# Designing an antibody Fv against a DUF433 protein

This site on a bacterial DUF433 domain-containing protein mixes charged and polar side chains with exposed aromatic rings, on a helix and the loop that follows it. A binder has to cover the rings while giving the polar groups partners to replace the water they lose.

Target sequence: MIDWSTCPAVERDPARVSGAWLFCGTRVPVAALFENLEDDASVHQFVEWFPGVTMEQARTVLEQSARSALAVA

Starting Fv: VH: QVQLVQSGAEVKKPGASVKVSCKGSGYTFTDNFLHWVRQAPGQRLEWIGEIYPDDSYTRYNQKFKGRVTLTVDISASTAYMELSSLRSEDTAVYYCARFDNGIGGLDIWGQGTLVTVSS VL: DVVMTQSPLSLPVTPGEPASISCRSSQSHQYSDGDNRLNWYLQKPGQSPQLLIYGASNRASGVPDRFSGSGSGTDFTLKISRVEAEDVGVYYCMQLNPFPYTFGQGTKVEIK

All structures and outcomes here came from computational prediction, and nothing was measured in a laboratory. Residues are numbered sequentially along each chain, not by an antibody scheme.

In the starting model, heavy Phe33, His35 and Phe99 and light Tyr101 surrounded target Glu48. CDR-H2 met target His44 and Arg59, while the light chain covered target Trp49, Phe50 and Pro51. This design was the first lead, and each variant was made from the current lead.

1. The first variant combined heavy Glu50 to Arg in CDR-H2 with light Asp33 to Glu in CDR-L1. Heavy Glu50 had sat near the like-charged target Glu48, and the aspartate against target Phe50. The pair was predicted to be strongly deleterious and was dropped. No reliable docked structure emerged, so contacts could not explain why an apparently attractive charge reversal accompanied a loss.

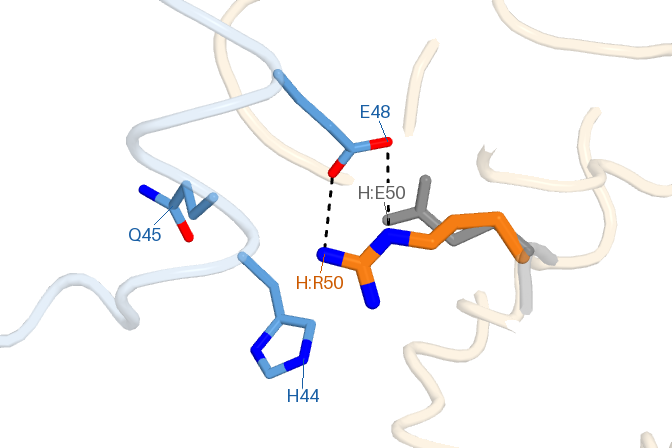
Heavy Glu50 to Arg near target His44, Gln45 and Glu48, with the old side chain gray, the new one orange and target residues blue. In every panel, a dashed line is a polar contact in that particular model; only those that persist from model to model count as bonds in the text.

2. Heavy Arg59 to Ile came with heavy Gly102 to Asn. The arginine, in CDR-H2, had only grazed target Gln45, as the CDR-H3 glycine had target Pro51 and Gly52. The predicted effect was neutral, and the current lead stayed. Both replacements remained just as peripheral, which probably explained the indifference, although heavy Tyr57 gained packing against target Ser42.

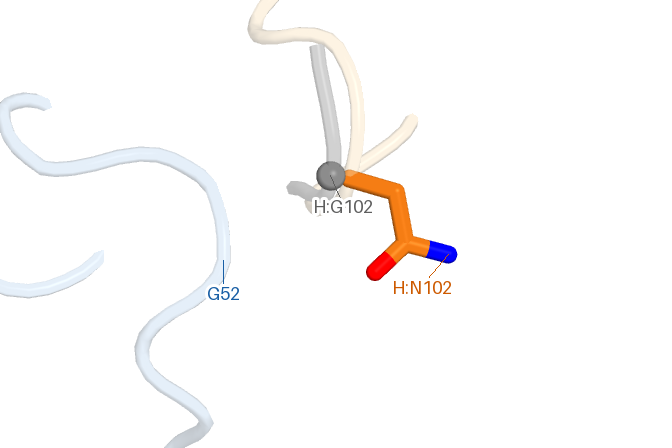
Heavy Gly102 to Asn beside target Gly52.

3. In CDR-L1, light Ser32 to Arg was paired with light Asp33 to Gly. The serine had no lasting target contact, while the aspartate lay against target Phe50. This was a predicted gain, and both mutations entered the current lead. Light Arg32 formed salt bridges with target Glu38 and Asp39 and backbone-mediated hydrogen bonds with Glu35 and Asn36. Light Gly33 scarcely reached target Phe50, but light Tyr31 settled onto that ring and Trp49, while light Arg37 lost its hydrogen bond to the Trp49 backbone. Charge pairing may have helped, as may removing a carboxylate from an aromatic surface; this variant could not separate them.

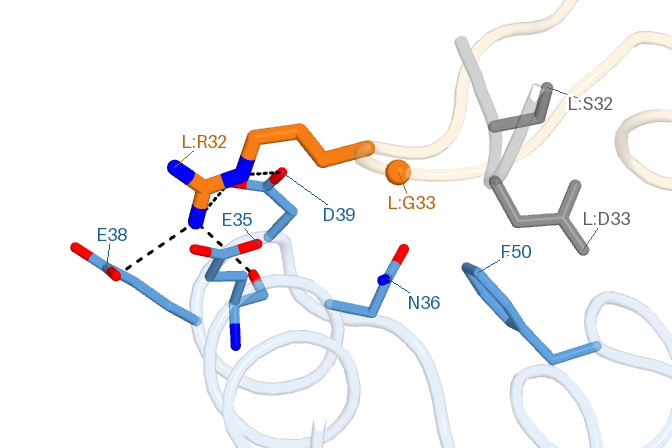
Light Ser32 to Arg and Asp33 to Gly near target Glu35, Asn36, Glu38, Asp39 and Phe50, with the old binder laid onto the new pose.

4. Heavy His35 to Leu and heavy Asn101 to His altered two polar contacts. The CDR-H1 histidine had hydrogen-bonded to target Glu48, and the CDR-H3 asparagine to the backbone of target Gly52 and Val53. A large predicted loss ruled the pair out. Leucine hardly touched Glu48, while the new histidine kept the Gly52 bond, lost the Val53 bond and leaned on target Val47. Depriving an enclosed carboxylate of a partner was a plausible cause, though not an isolated one.

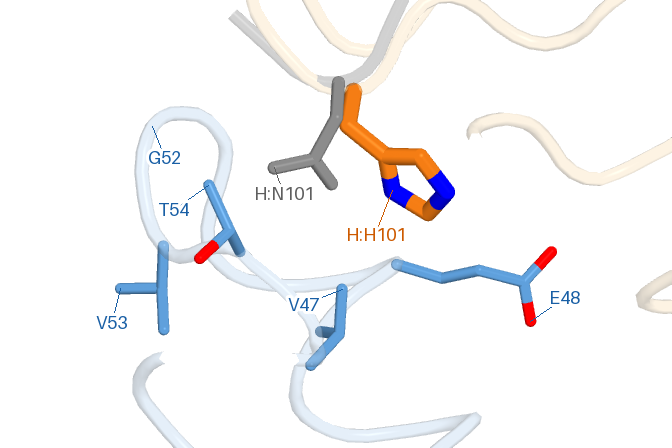
Heavy Asn101 to His among target Val47, Glu48, Gly52 and Val53.

5. Within CDR-H3, heavy Asn101 to Ile accompanied heavy Gly104 to Phe. The asparagine had held the target backbone at Gly52 and Val53, and the glycine had brushed target Pro51. These mutations were expected to hurt badly and were discarded. The complex could not be modelled with confidence, so crowding by the new ring remained only a guess.

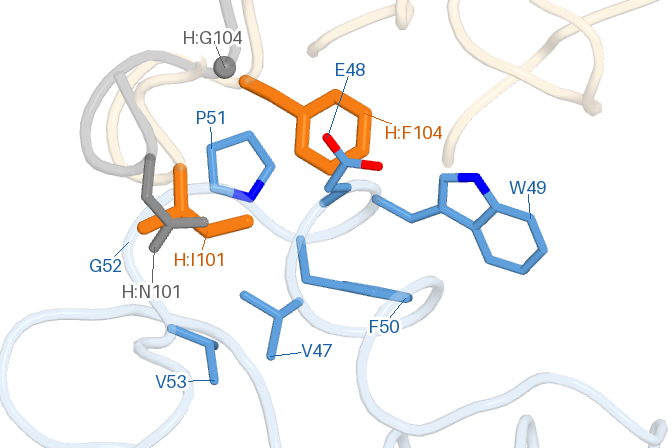
Heavy Asn101 to Ile and Gly104 to Phe, laid onto the earlier design's pose beside target Val47 through Val53.

6. Heavy Glu50 to His was tried with light Gly33 to Ile. The glutamate had faced target Glu48, and the glycine had only skimmed target Phe50. The combination was predicted to be deleterious and was not kept. Locally it looked attractive: histidine hydrogen-bonded to Glu48, isoleucine rested on Phe50, and light Arg37 re-engaged target Trp49. However, light Arg32 lost its salt bridge to target Glu38, and heavy Arg59 its packing on target Gln45. The new contacts may have come at the expense of the surrounding fit.

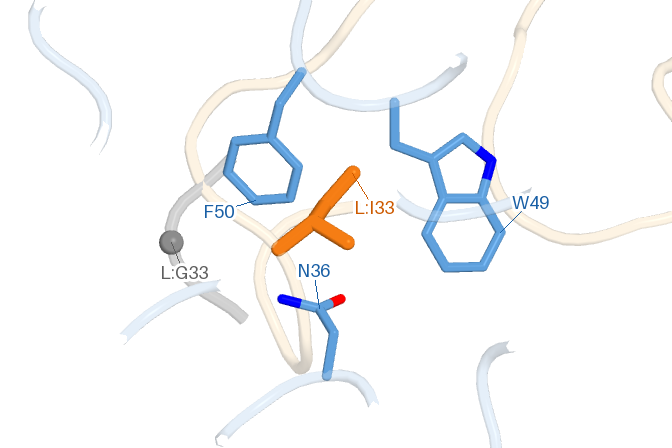
Light Gly33 to Ile near target Asn36, Trp49 and Phe50.

7. Light Arg32 to Asn and light Arg37 to Met removed two positive charges from CDR-L1. The first arginine had spanned target Glu35, Asn36, Glu38 and Asp39, and the second had rested on target Pro51. The prediction was neutral, leaving the current lead in place. Asparagine hydrogen-bonded to target Asn36 and Asp39, and methionine covered target Trp49 and Pro51, while light Tyr31 lost its aromatic packing. Either the new contacts compensated or the salt bridges were worth little.

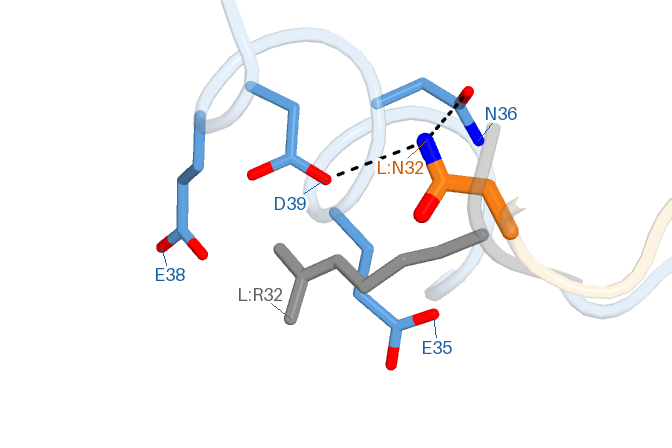
Light Arg32 to Asn facing target Glu35, Asn36, Glu38 and Asp39.

8. Light Arg32 to Ser restored the starting residue opposite the target's acidic patch, while light Phe99 to Ser removed a CDR-L3 ring that had lain on target Gln45. Together they were expected neither to help nor to hurt, and were not adopted. Light Ser32 merely grazed target Phe50, and light Ser99 had no steady partner. Both large side chains thus seemed dispensable, hinting that the earlier gain owed much to light Gly33.

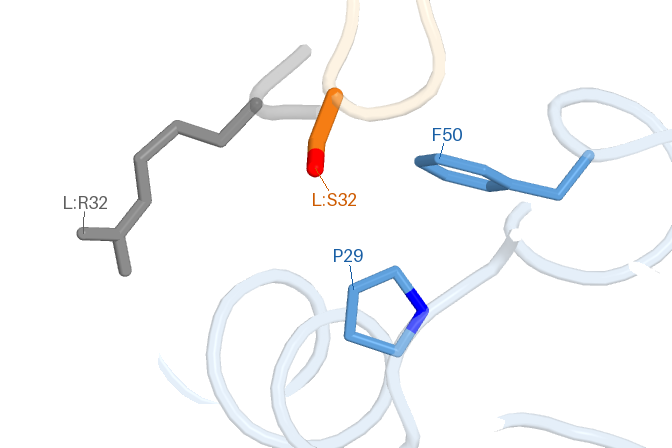
Light Arg32 to Ser with target Pro29 and Phe50, the old binder laid onto the new pose.

9. Heavy Tyr52 to Ser was combined with heavy Gly102 to Ala. The CDR-H2 tyrosine had packed against target His44 and Met55, whereas the glycine lay at the fringe of target Pro51 and Gly52. The predicted loss was large, and the current lead stood. Serine scarcely reached His44 and alanine stayed peripheral; light Arg37 gained packing on target Trp49 as light Arg32 lost it on target Asp39. The space vacated by the ring was the likelier cause.

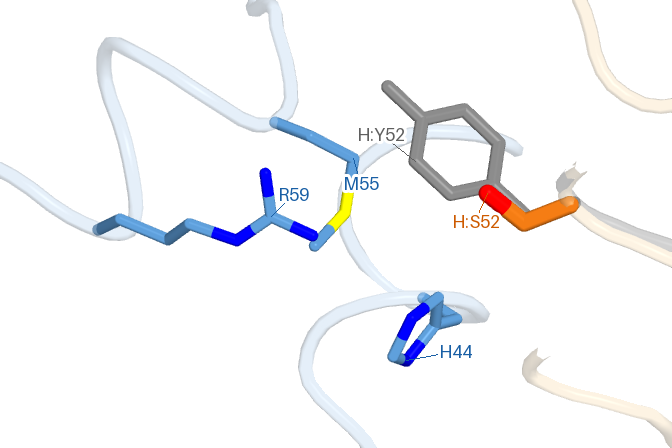
Heavy Tyr52 to Ser near target His44, Met55 and Arg59.

10. Heavy Gly102 to Glu and heavy Gly104 to Ala added side chains to CDR-H3. Both glycines had lightly touched target Pro51, and the first also Gly52. The variant was expected to hurt and was set aside. Alanine now pressed on Pro51, glutamate found no real partner, and light Arg32 lost packing on target Asp39. The loop may have needed glycine's flexibility, or another negative charge may have suited this acidic target poorly.

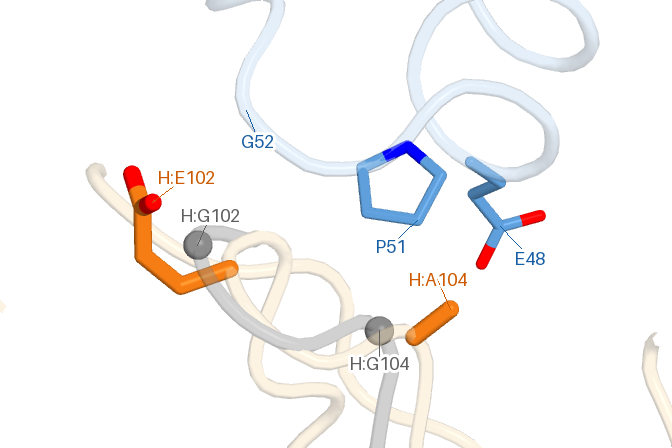
Heavy Gly102 to Glu and Gly104 to Ala beside target Glu48, Pro51 and Gly52.

11. Heavy Asp55 to Tyr came with light Tyr31 to Thr. The aspartate had made a hydrogen bond to target His44 and a salt bridge to target Arg59, and light Tyr31 had covered target Trp49 and Phe50. Predicted to be strongly deleterious, the pair was rejected. There was no dependable pose to inspect. Tyrosine could not have preserved the salt bridge, but the smaller light-chain residue may also have contributed.

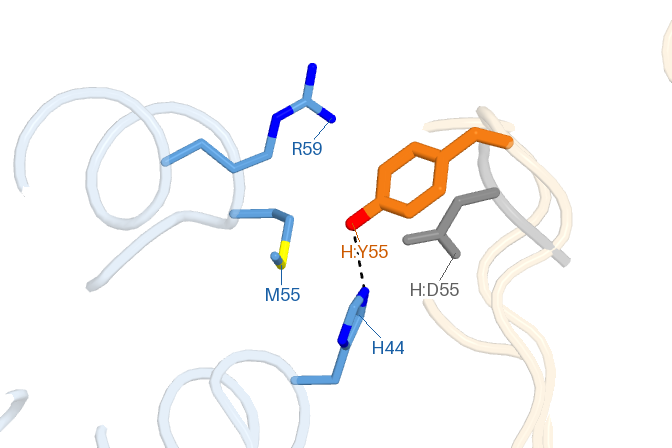
Heavy Asp55 to Tyr near target His44, Met55 and Arg59.

12. Heavy Tyr52 to Glu and light Phe99 to Ile replaced two rings, the first lying on target His44 and Met55 and the second on target Gln45. The result was a large predicted loss, and neither was kept. The binder could not be placed confidently. Since light Phe99 had been replaced without evident cost in variant 8, suspicion fell on exchanging the tyrosine's packing surface for a charge.

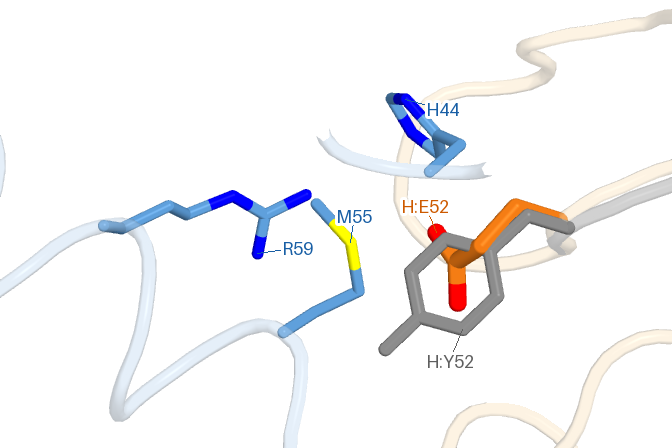
Heavy Tyr52 to Glu beside target His44, Met55 and Arg59.

13. Heavy Asn101 to Gln was paired with light Arg32 to Ser. The asparagine had bonded to the backbone of target Gly52 and Val53, and the arginine to the acidic patch. This variant was predicted to be neutral, so the current lead remained. Glutamine retained only the Gly52 bond, which joined two backbones and presumably tolerated a conservative change. Serine made only glancing contacts, again suggesting that the salt bridges added little. Nearby, light Arg37 gained packing on target Trp49, and light Tyr31 lost it on Phe50.

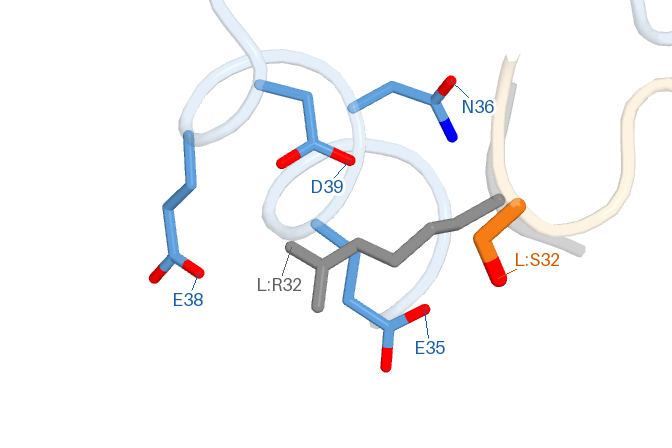
Light Arg32 to Ser opposite target Glu35, Asn36, Glu38 and Asp39.

14. Heavy Phe33 to Met and heavy Tyr52 to Ile exchanged aromatic side chains for aliphatic ones. Both rings had touched target His44, with the phenylalanine also on target Glu48 and the tyrosine on Met55. The exchange was expected to hurt severely and went no further. No trustworthy complex was obtained, but hydrophobic bulk alone apparently could not replace a flat ring at one or both positions.

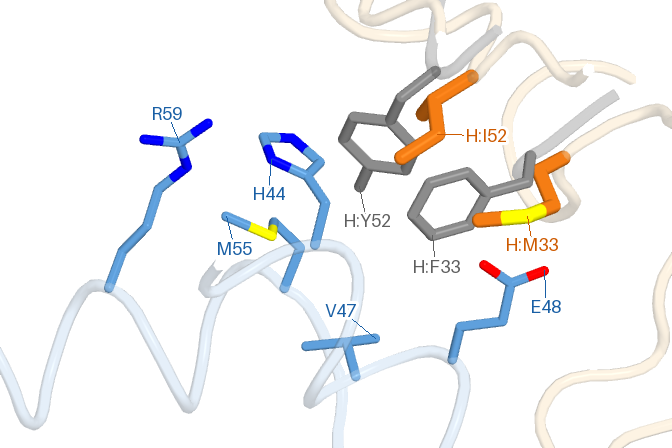
Heavy Phe33 to Met and Tyr52 to Ile around target His44, Glu48 and Met55.

15. Light Tyr31 to Pro and light Arg37 to Gln changed CDR-L1 where the tyrosine had lain on target Trp49 and Phe50 and the arginine on target Pro51. The pair was predicted to be beneficial and joined the current lead. Proline kept contact with both rings, while glutamine packed against Trp49 and hydrogen-bonded to its backbone. Packing was lost between heavy Arg59 and target Gln45, and between light Arg32 and target Asp39. Proline may have stiffened the loop and the amide may have suited the target backbone, but neither was tested alone.

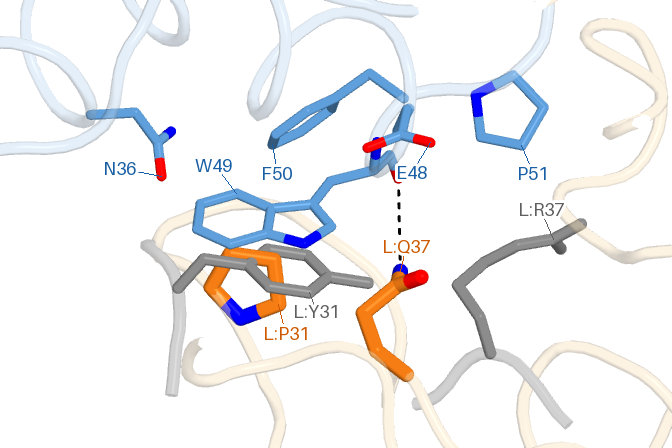
Light Tyr31 to Pro and Arg37 to Gln near target Trp49, Phe50 and Pro51.

16. Heavy Ser56 to Gly accompanied light Leu96 to Met. The CDR-H2 serine had no persistent target contact, and the CDR-L3 leucine had hydrogen-bonded through its backbone to target Trp49. Neither gain nor loss was predicted, and the current lead was retained. Glycine likewise found no partner, and methionine preserved the bond, probably because it did not involve that side chain.

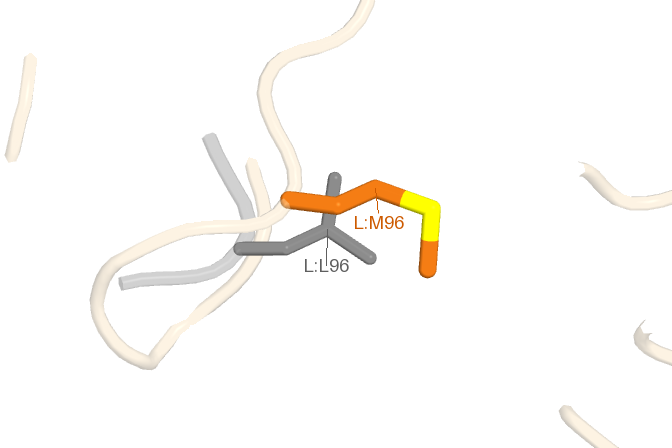
Light Leu96 to Met, with no target residue close enough to be drawn.

17. Light Leu96 to Met was also combined with light Asn97 to Gly. Both original residues had met target Trp49, the leucine through its backbone and the asparagine by packing. The predicted outcome was neutral, and the mutations were not carried forward. Both new residues made backbone hydrogen bonds to Trp49, suggesting that this stretch of CDR-L3 worked mainly through its main chain.

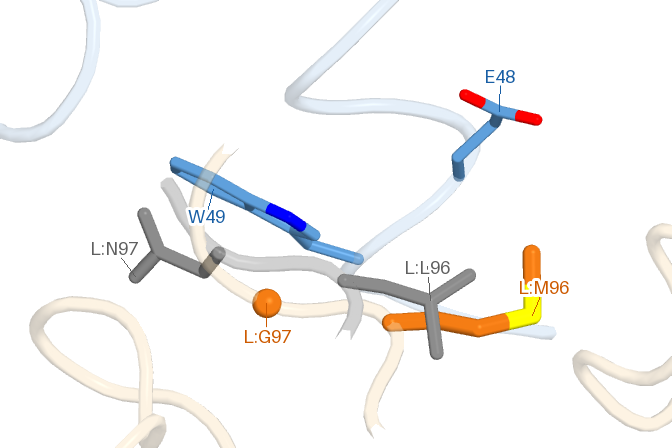
Light Leu96 to Met and Asn97 to Gly beside target Glu48 and Trp49.

The best design was variant 15, which carried light Tyr31 to Pro, Ser32 to Arg, Asp33 to Gly and Arg37 to Gln, all in CDR-L1. It represented a large predicted gain over the start, although its interface was modelled with only moderate confidence.

Final Fv: VH: QVQLVQSGAEVKKPGASVKVSCKGSGYTFTDNFLHWVRQAPGQRLEWIGEIYPDDSYTRYNQKFKGRVTLTVDISASTAYMELSSLRSEDTAVYYCARFDNGIGGLDIWGQGTLVTVSS VL: DVVMTQSPLSLPVTPGEPASISCRSSQSHQPRGGDNQLNWYLQKPGQSPQLLIYGASNRASGVPDRFSGSGSGTDFTLKISRVEAEDVGVYYCMQLNPFPYTFGQGTKVEIK

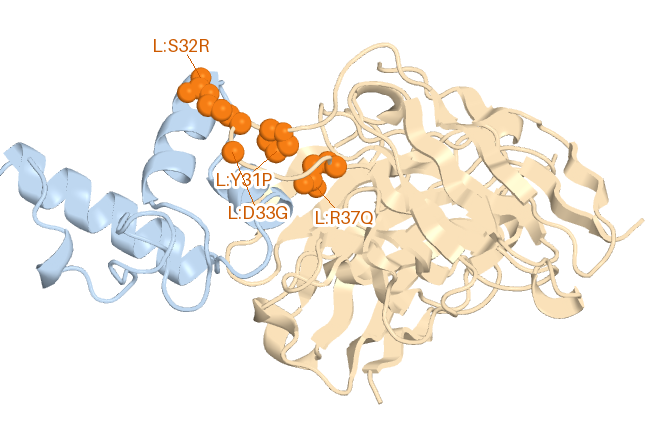
The whole final complex, with the target pale blue, the binder pale orange and side chains that differ from the start as orange spheres.

Against this target, the predictions favored keeping the heavy-chain core: aromatic rings at heavy 33 and 52 against target His44, aspartates at heavy 54 and 55 facing target Arg59, and hydrogen-bond donors at heavy His35 and light Tyr101 for target Glu48. In CDR-H3, they favored an amide residue at heavy 101, its backbone bonded to target Gly52, and glycine at heavy 104.

Around target Trp49 and Phe50, they favored a compact CDR-L1, with proline at light 31, glycine at 33 and glutamine at 37, supported by backbone hydrogen bonding from CDR-L3. Light 32, 96, 97 and 99 tolerated other side chains, even when salt bridges were given up. Because mutations always came in pairs, these assignments remained inferences. On that footing, the changes to avoid were removing the heavy-chain rings or polar anchors, adding bulk at light 33 or heavy 104, and replacing heavy Glu50 merely because its charge looked mismatched.